A phenylalanine on a surface loop, directly after a proline, is the most distinctive residue of this site on a cupin type-2 domain-containing protein. Neighboring loops add more prolines, a histidine and several acidic side chains. The binder is a 64-residue miniprotein that lays two helices across these loops. All structures and effects described here are computed predictions, not measurements.

Target sequence: MTAQTDYVLEGDNSQYASEGGRVIPVVTRAGEEDGRTGQTEGATRISGVGPQHTPATKIWYGKVSNEPGYRSLAHHHGEAETGGYVLSGRARIYFGEDYQDYIDMDEGDWVFVPPFMPHIECNLSRTEPLHWLTTRTPDNIVVNLPAVADESLPNWLDRP

Starting binder: NERREELLKEFESIENQYLDRLAELQREAIETGDEELMELFKKVSREFYRKSMAVAKEIIEVDR

Computed backbone of the complex, before any changes:
């Protein structure tokens, strides 16, 4: 016997999961995240909530892991706003003209990256992995930019 | 939103003007070791940054 709920979404809700004529929540179980998010050497991304495997149309939410010593390509996320939370480890994001600015983050810190902003993220540890929770609206958009030599980044060799 | 679409097209236009040029210029500067080419790459890269960020800021303001 299914309990009746009062929640009724007005208008067209055909895009959402339903059961018994009601819109219902969708769960992605641990270990069943979507790996079709583009993997690169030293970095993994898995999607927990996103348009590719849930009814979401306005949010992407996933986990990102970076191996020790990892540095990303220079990139931006197009129209997407990005939120990040450091689950464990230490991170740096380079940004600004010629990537000459940077900010560091520790476990428990939150970050916001605006749409279109060129940046490079890296794992500040050469021995421990870095783990993030990451969200983007409306979707996980990544646009790669021209290569940047490690030597041009400030304090690159100063990583612990 | 028509204004937002105009700004997105403008941002894409700036990227189309610059990204292939920047990649090629950087590649050539690295391959030859030419310091003048590297300085030119940096100047063009800063110009791209300034132009693209100006448009990005407008898009952000429209979205608020």

On the binder's first helix, R4 forms a salt bridge with target E79, L8 and F11 lie against target F116, and E15 hydrogen bonds to target H76. Farther along, L19 and L22 rest on target P146, and Q26 hydrogen bonds to the backbone of target A147. On the second helix, R46 and R50 pair with target D98 and E97, respectively, while Y49, M53, A56, I59 and I60 cover the stretch from target P115 to P118. All mutations are in the binder. Each round is built on and compared with the parent sequence, meaning the best design up to that point.

Round 1 tests F11I/I60V, which ranks about the same as the parent sequence. F11 sits against target H76 and F116, whereas the smaller isoleucine makes no lasting contact. Position 60, near the end of the second helix, trades target P115 for target R36. The binder sits differently, which may offset the lost aromatic packing. Neither mutation is kept.

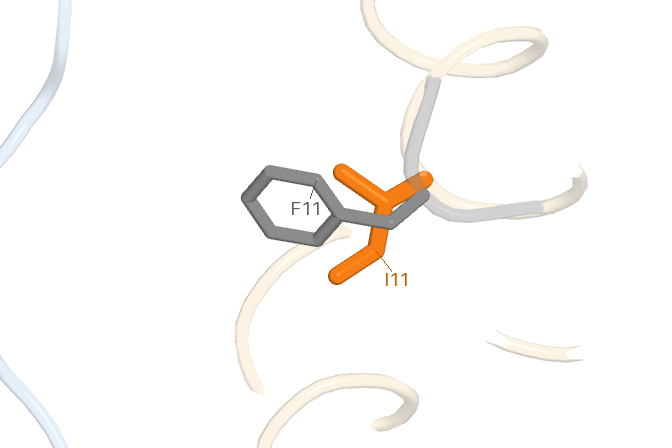
F11I, with no target residue near enough to draw; close-ups show the old side chain in gray, the new one in orange and target residues in blue. These views use one predicted model apiece and draw its polar contacts as dashes; some don't hold up in repeat predictions, and the text doesn't count them.

In round 2, E15S/R46Y is expected to be a weaker binder, and the model finds no reliable placement for it. Serine is probably too short to reproduce the hydrogen bond from E15 to target H76, and tyrosine lacks the charge that R46 offers target D98. Either loss could be responsible, and the pair is dropped.

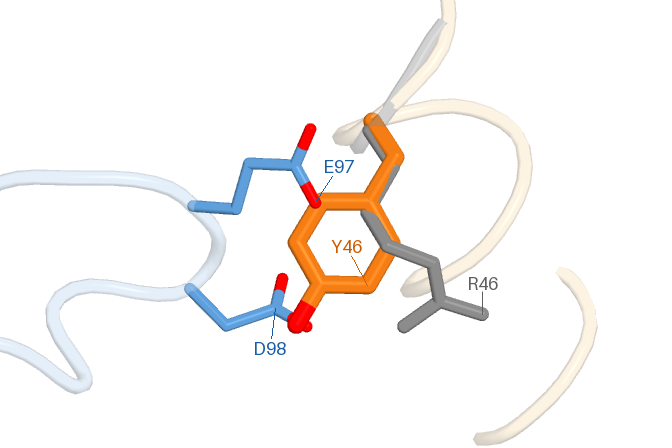
R46Y beside target E97 and D98.

D20P/K43R, in round 3, leaves the ranking essentially unchanged. Neither position, one on each helix, holds a steady contact with the target before or after. Arginine preserves the lysine's charge, but proline tends to bend a helix and may contribute to the altered binding pose. The parent sequence stays.

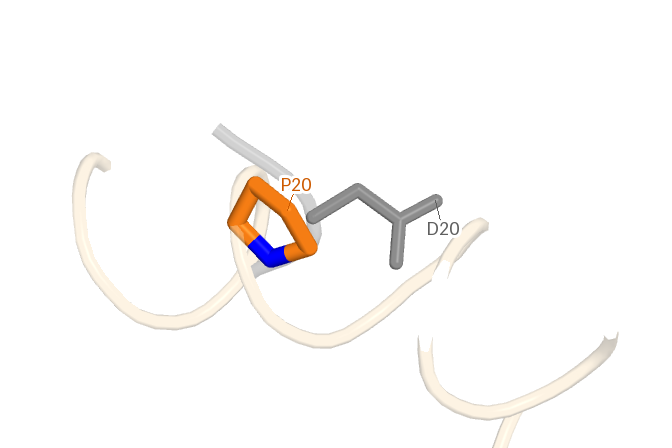
D20P, with no target residue within drawing range.

The calculation disfavors A23L/R46S in round 4 and cannot dock it with confidence. A23, on the first helix, has no steady target contact to lose. R46 lies along target E97 and D98, and a short, neutral serine can replace neither its reach nor its charge. That is the likelier cause, although the added bulk of leucine is not tested separately.

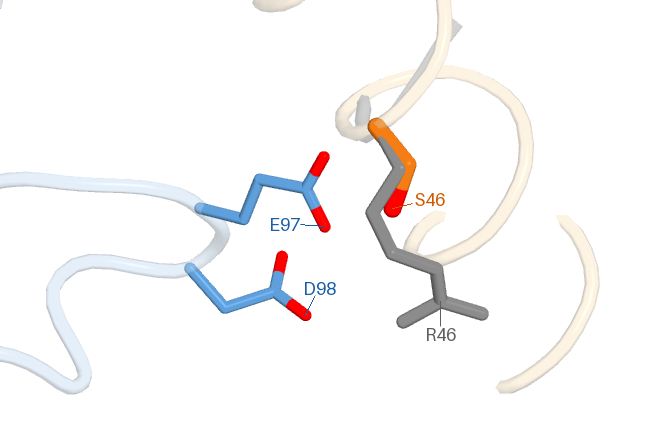
R46S with target E97 and D98.

Round 5 brings F11W/R46H, a poorer predicted binder with an uncertain pose. Tryptophan may be too large for the place F11 occupies against target H76 and F116. Histidine is shorter than arginine and mostly uncharged at neutral pH, so it is an unlikely substitute in the salt bridge to target D98. Both are discarded.

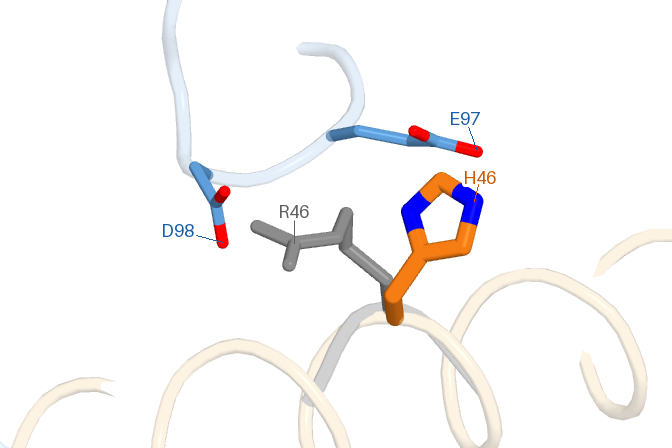
R46H next to target E97 and D98.

R46Y/I59L ranks worse in round 6, again without a dependable pose. Leucine keeps the hydrophobic character of I59, which touches target F116, but changes its shape. Tyrosine at 46 has now appeared with different partners and the same result, which points toward the loss of arginine without proving it.

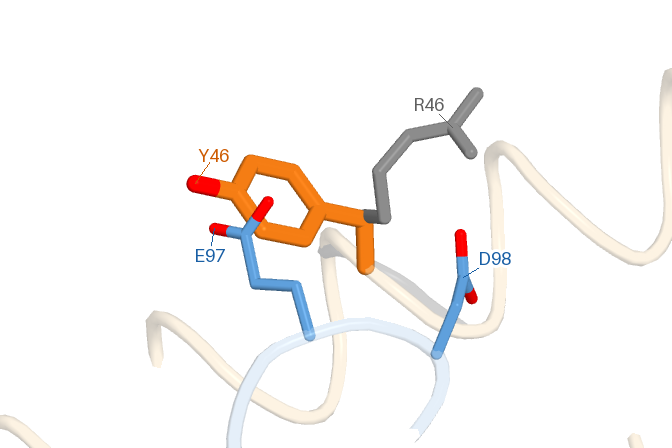
R46Y shown against target E97 and D98.

In round 7, L19M is neither favored nor disfavored. The leucine rests on target P146, and the longer, more flexible methionine reaches target L145 as well, with the binder in a different pose. This nonpolar patch seems to accept either side chain, but the wider contact brings no predicted gain, so L19 remains.

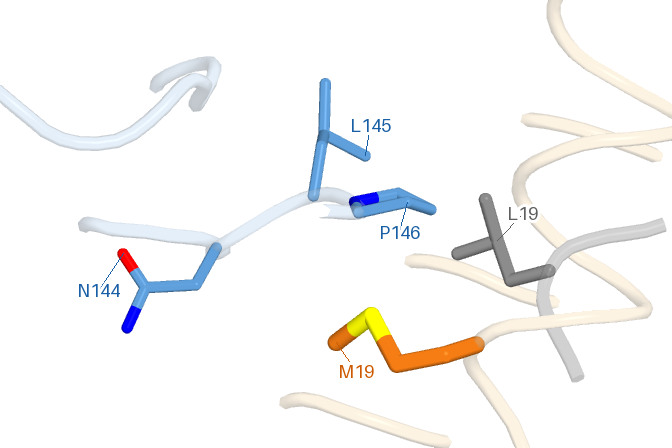
L19M near target N144, L145 and P146.

Round 8 tries R46L/I60H, which ranks level with the parent sequence. The binder adopts another pose, in which L46 lies on target F116, away from the E97 and D98 that the arginine engages. H60 only grazes target R36, where I60 sits on target P115. The variant appears to make up for the salt bridge by docking differently, so it says little about leucine's fit beside the acidic loop. It is not carried forward.

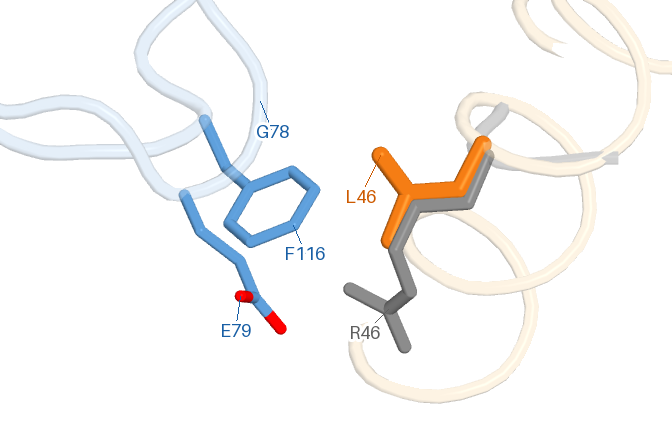
R46L with target G78, E79 and F116.

K42E/E58Q, in round 9, is expected to be a stronger binder. Both positions are on the second helix, and neither makes steady contact with the target in either form. Elsewhere, binder F41 now packs against target P146. The altered surface charges may let the helix settle slightly differently, but the contacts do not show how, or which mutation matters. This variant becomes the parent sequence.

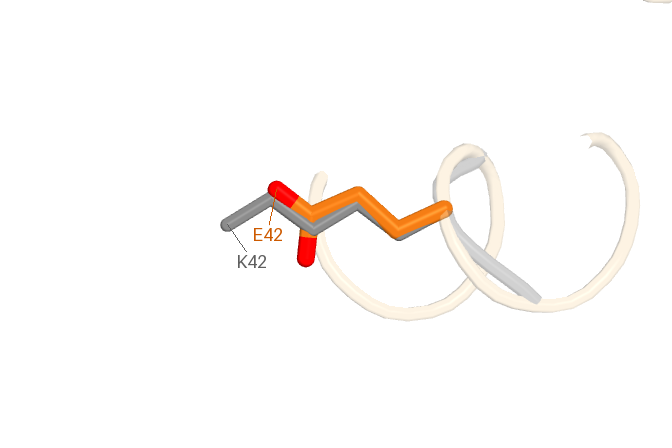
K42E, with no target residue close enough to appear.

The calculation favors S45Y in round 10. The serine, on the second helix next to R46, has no steady target contact, whereas the tyrosine hydrogen bonds to the backbone of target E97. Its long, rigid side chain presumably carries a hydroxyl across a gap that serine cannot span. As the only mutation, it can take the credit, and it joins the parent sequence.

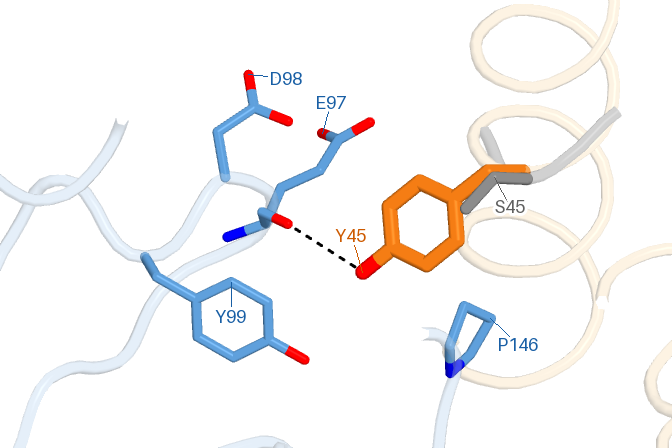
S45Y among target E97, D98, Y99 and P146.

Round 11 tests L19I/F48M, and it ranks worse. In the current parent sequence, L19 brushes target V143 through P146 and F48 packs against target L145. I19 settles on P146 alone, and M48 loses steady contact with the target. Binder Y45 also gives up its backbone hydrogen bond for one to target Y99. Added packing by E15 on target H76 and by R46 on target E97 evidently does not compensate. Losing the aromatic ring or the backbone bond could explain the decline, and both mutations are set aside.

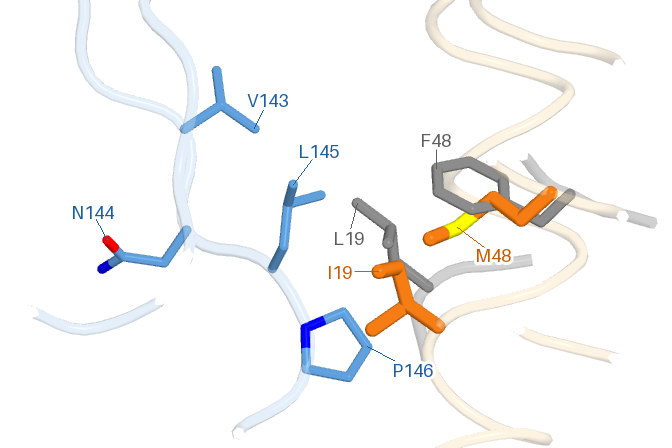
L19I/F48M with target V143, N144, L145 and P146.

L19R/R46A is a much poorer predicted binder in round 12, with no well-defined pose. By this stage R46 forms salt bridges with both target E97 and D98, which alanine cannot do. Arginine at 19 meanwhile brings a charge to the largely nonpolar stretch around target L145 and P146. Either mutation could be costly.

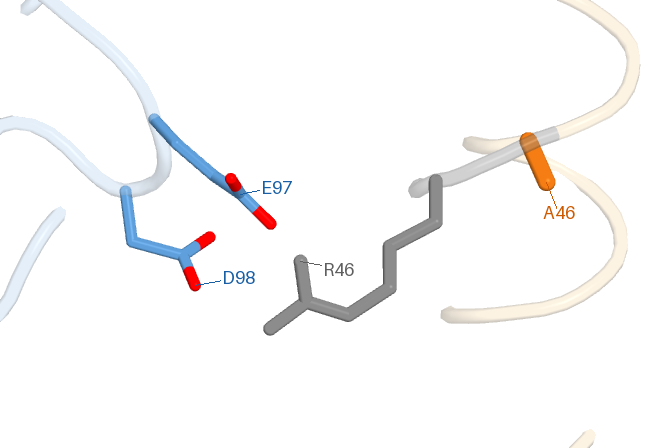
R46A beside target E97 and D98.

In round 13, R4H/R46Y ranks far worse and cannot be placed reliably. R4, at the start of the first helix, pairs with target E79, and R46 pairs with target E97 and D98. The variant thus takes positive charge away from separate acidic parts of the site at once, a plausible reason for so large a drop.

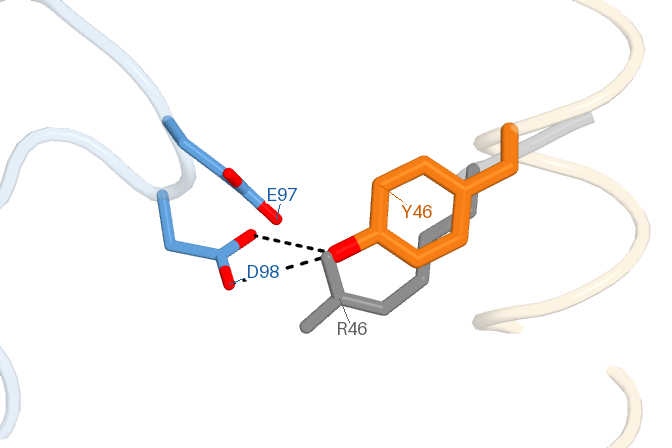
R46Y near target E97 and D98.

Round 14 makes the single mutation L25I, with no appreciable change in predicted binding. Neither side chain at this first-helix position has a lasting target contact, and the two are alike in size and hydrophobicity. The parent sequence keeps its leucine.

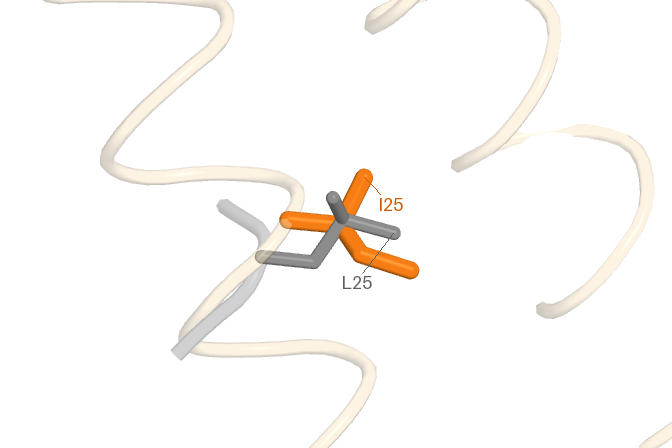
L25I, with no target residue near enough to show.

E15S/Q26M is strongly disfavored in round 15, and its pose is uncertain. E15 hydrogen bonds to target H76, while Q26 lies against target A147 and hydrogen bonds to its backbone. Methionine has roughly the length of glutamine but lacks the amide, and serine falls well short of glutamate's reach. The first helix probably loses both polar anchors, though their separate worth is unknown.

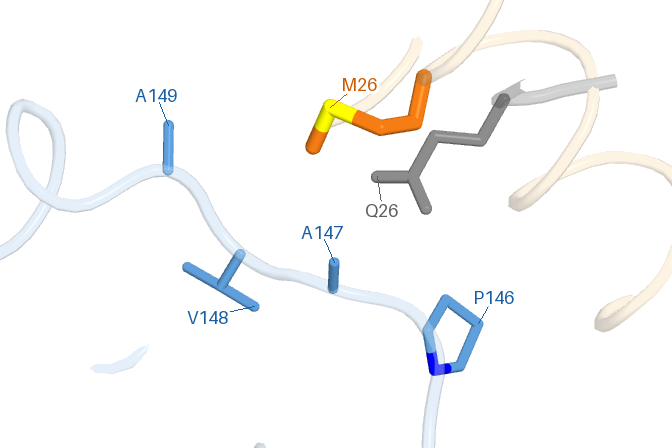
Q26M with target P146, A147, V148 and A149.

In round 16, R46L/A56T is expected to be a far weaker binder. Leucine cannot form the salt bridges to target E97 and D98, and unlike in round 8, no convincing alternative pose emerges. Threonine puts a branched, partly polar group where A56 meets target F116, and it is also less suited to a helix than alanine. The two effects cannot be separated.

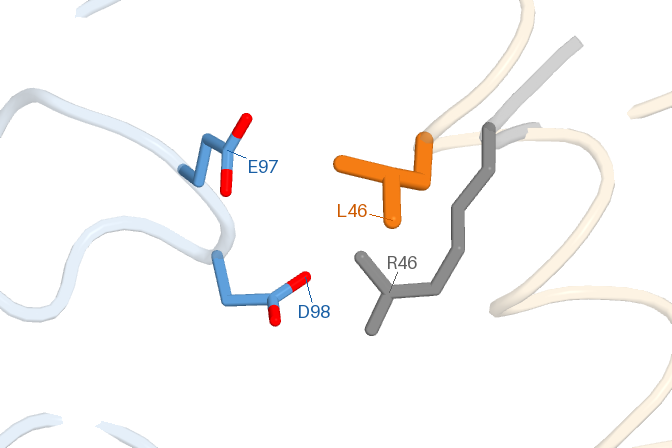
R46L alongside target E97 and D98.

A56E alone ranks far worse in round 17, leaving the model unsure where the binder sits. The alanine's methyl group packs directly against target F116. Glutamate would press a larger, charged side chain onto that ring, so crowding and the cost of burying a charge are both likely explanations. A56 is retained.

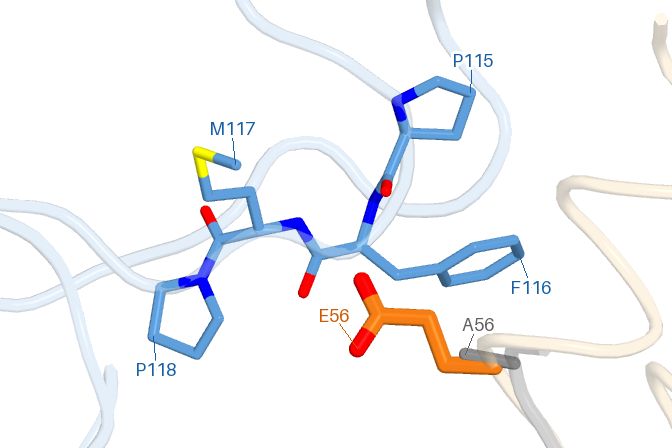
A56E with target P115, F116, M117 and P118.

Round 18 tests E12K/N16D, a better predicted binder, and both mutations are kept. Neither position has a steady target contact before or after, so the interface does not explain the gain. The two lie one turn apart on the first helix, where lysine and aspartate could pair and steady the helix, but that is conjecture.

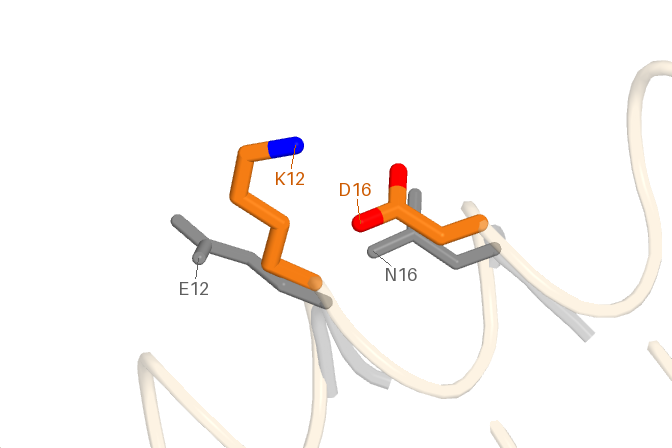
E12K/N16D, with no target residue within drawing range.

This last variant, carrying E12K/N16D/K42E/S45Y/E58Q, is the best design overall. It ranks far better than the starting binder, and its interface is predicted with confidence.

Final binder: NERREELLKEFKSIEDQYLDRLAELQREAIETGDEELMELFEKVYREFYRKSMAVAKQIIEVDR

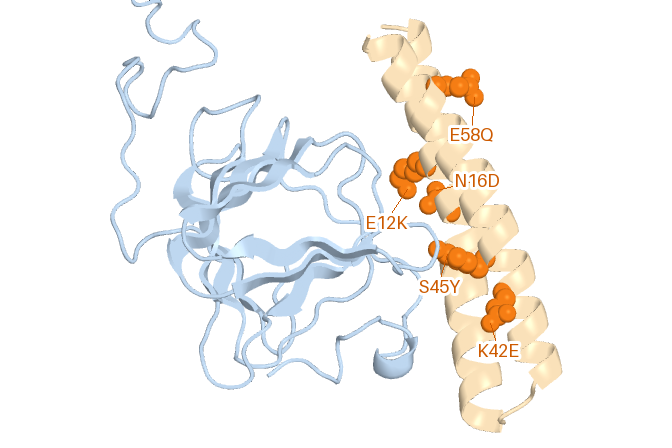
The whole final complex, with the target in pale blue, the binder in pale orange and side chains that differ from the start as orange spheres.

The predictions favor a binder that covers the target's nonpolar loops and meets its acidic residues with long, positive side chains. Target F116 is surrounded by binder F11, A56, I59 and I60, with M53 on nearby target P118. Position 56 appears to need a small, nonpolar residue, and glutamate there is the clearest single mutation to avoid. Around target L145 and P146, the preferred design uses hydrophobic L22 and aromatic F41 and F48.

At the acidic loop, the calculation favors tyrosine at 45, reaching the backbone of target E97, and arginine at 46, pairing with E97 and D98, with binder Y49 packed alongside. R46 is never mutated alone, but every variant lacking it ranks worse, except one that docks differently. On the first helix, the favored polar contacts are R4 to target E79, E15 to target H76 and Q26 to the backbone of target A147. Shortening or neutralizing these side chains, or removing the amide at 26, is best avoided, although that evidence also comes from paired mutations. Surface positions 12, 16, 42 and 58 are worth varying, since mutations there improve predicted binding without steadily touching the target.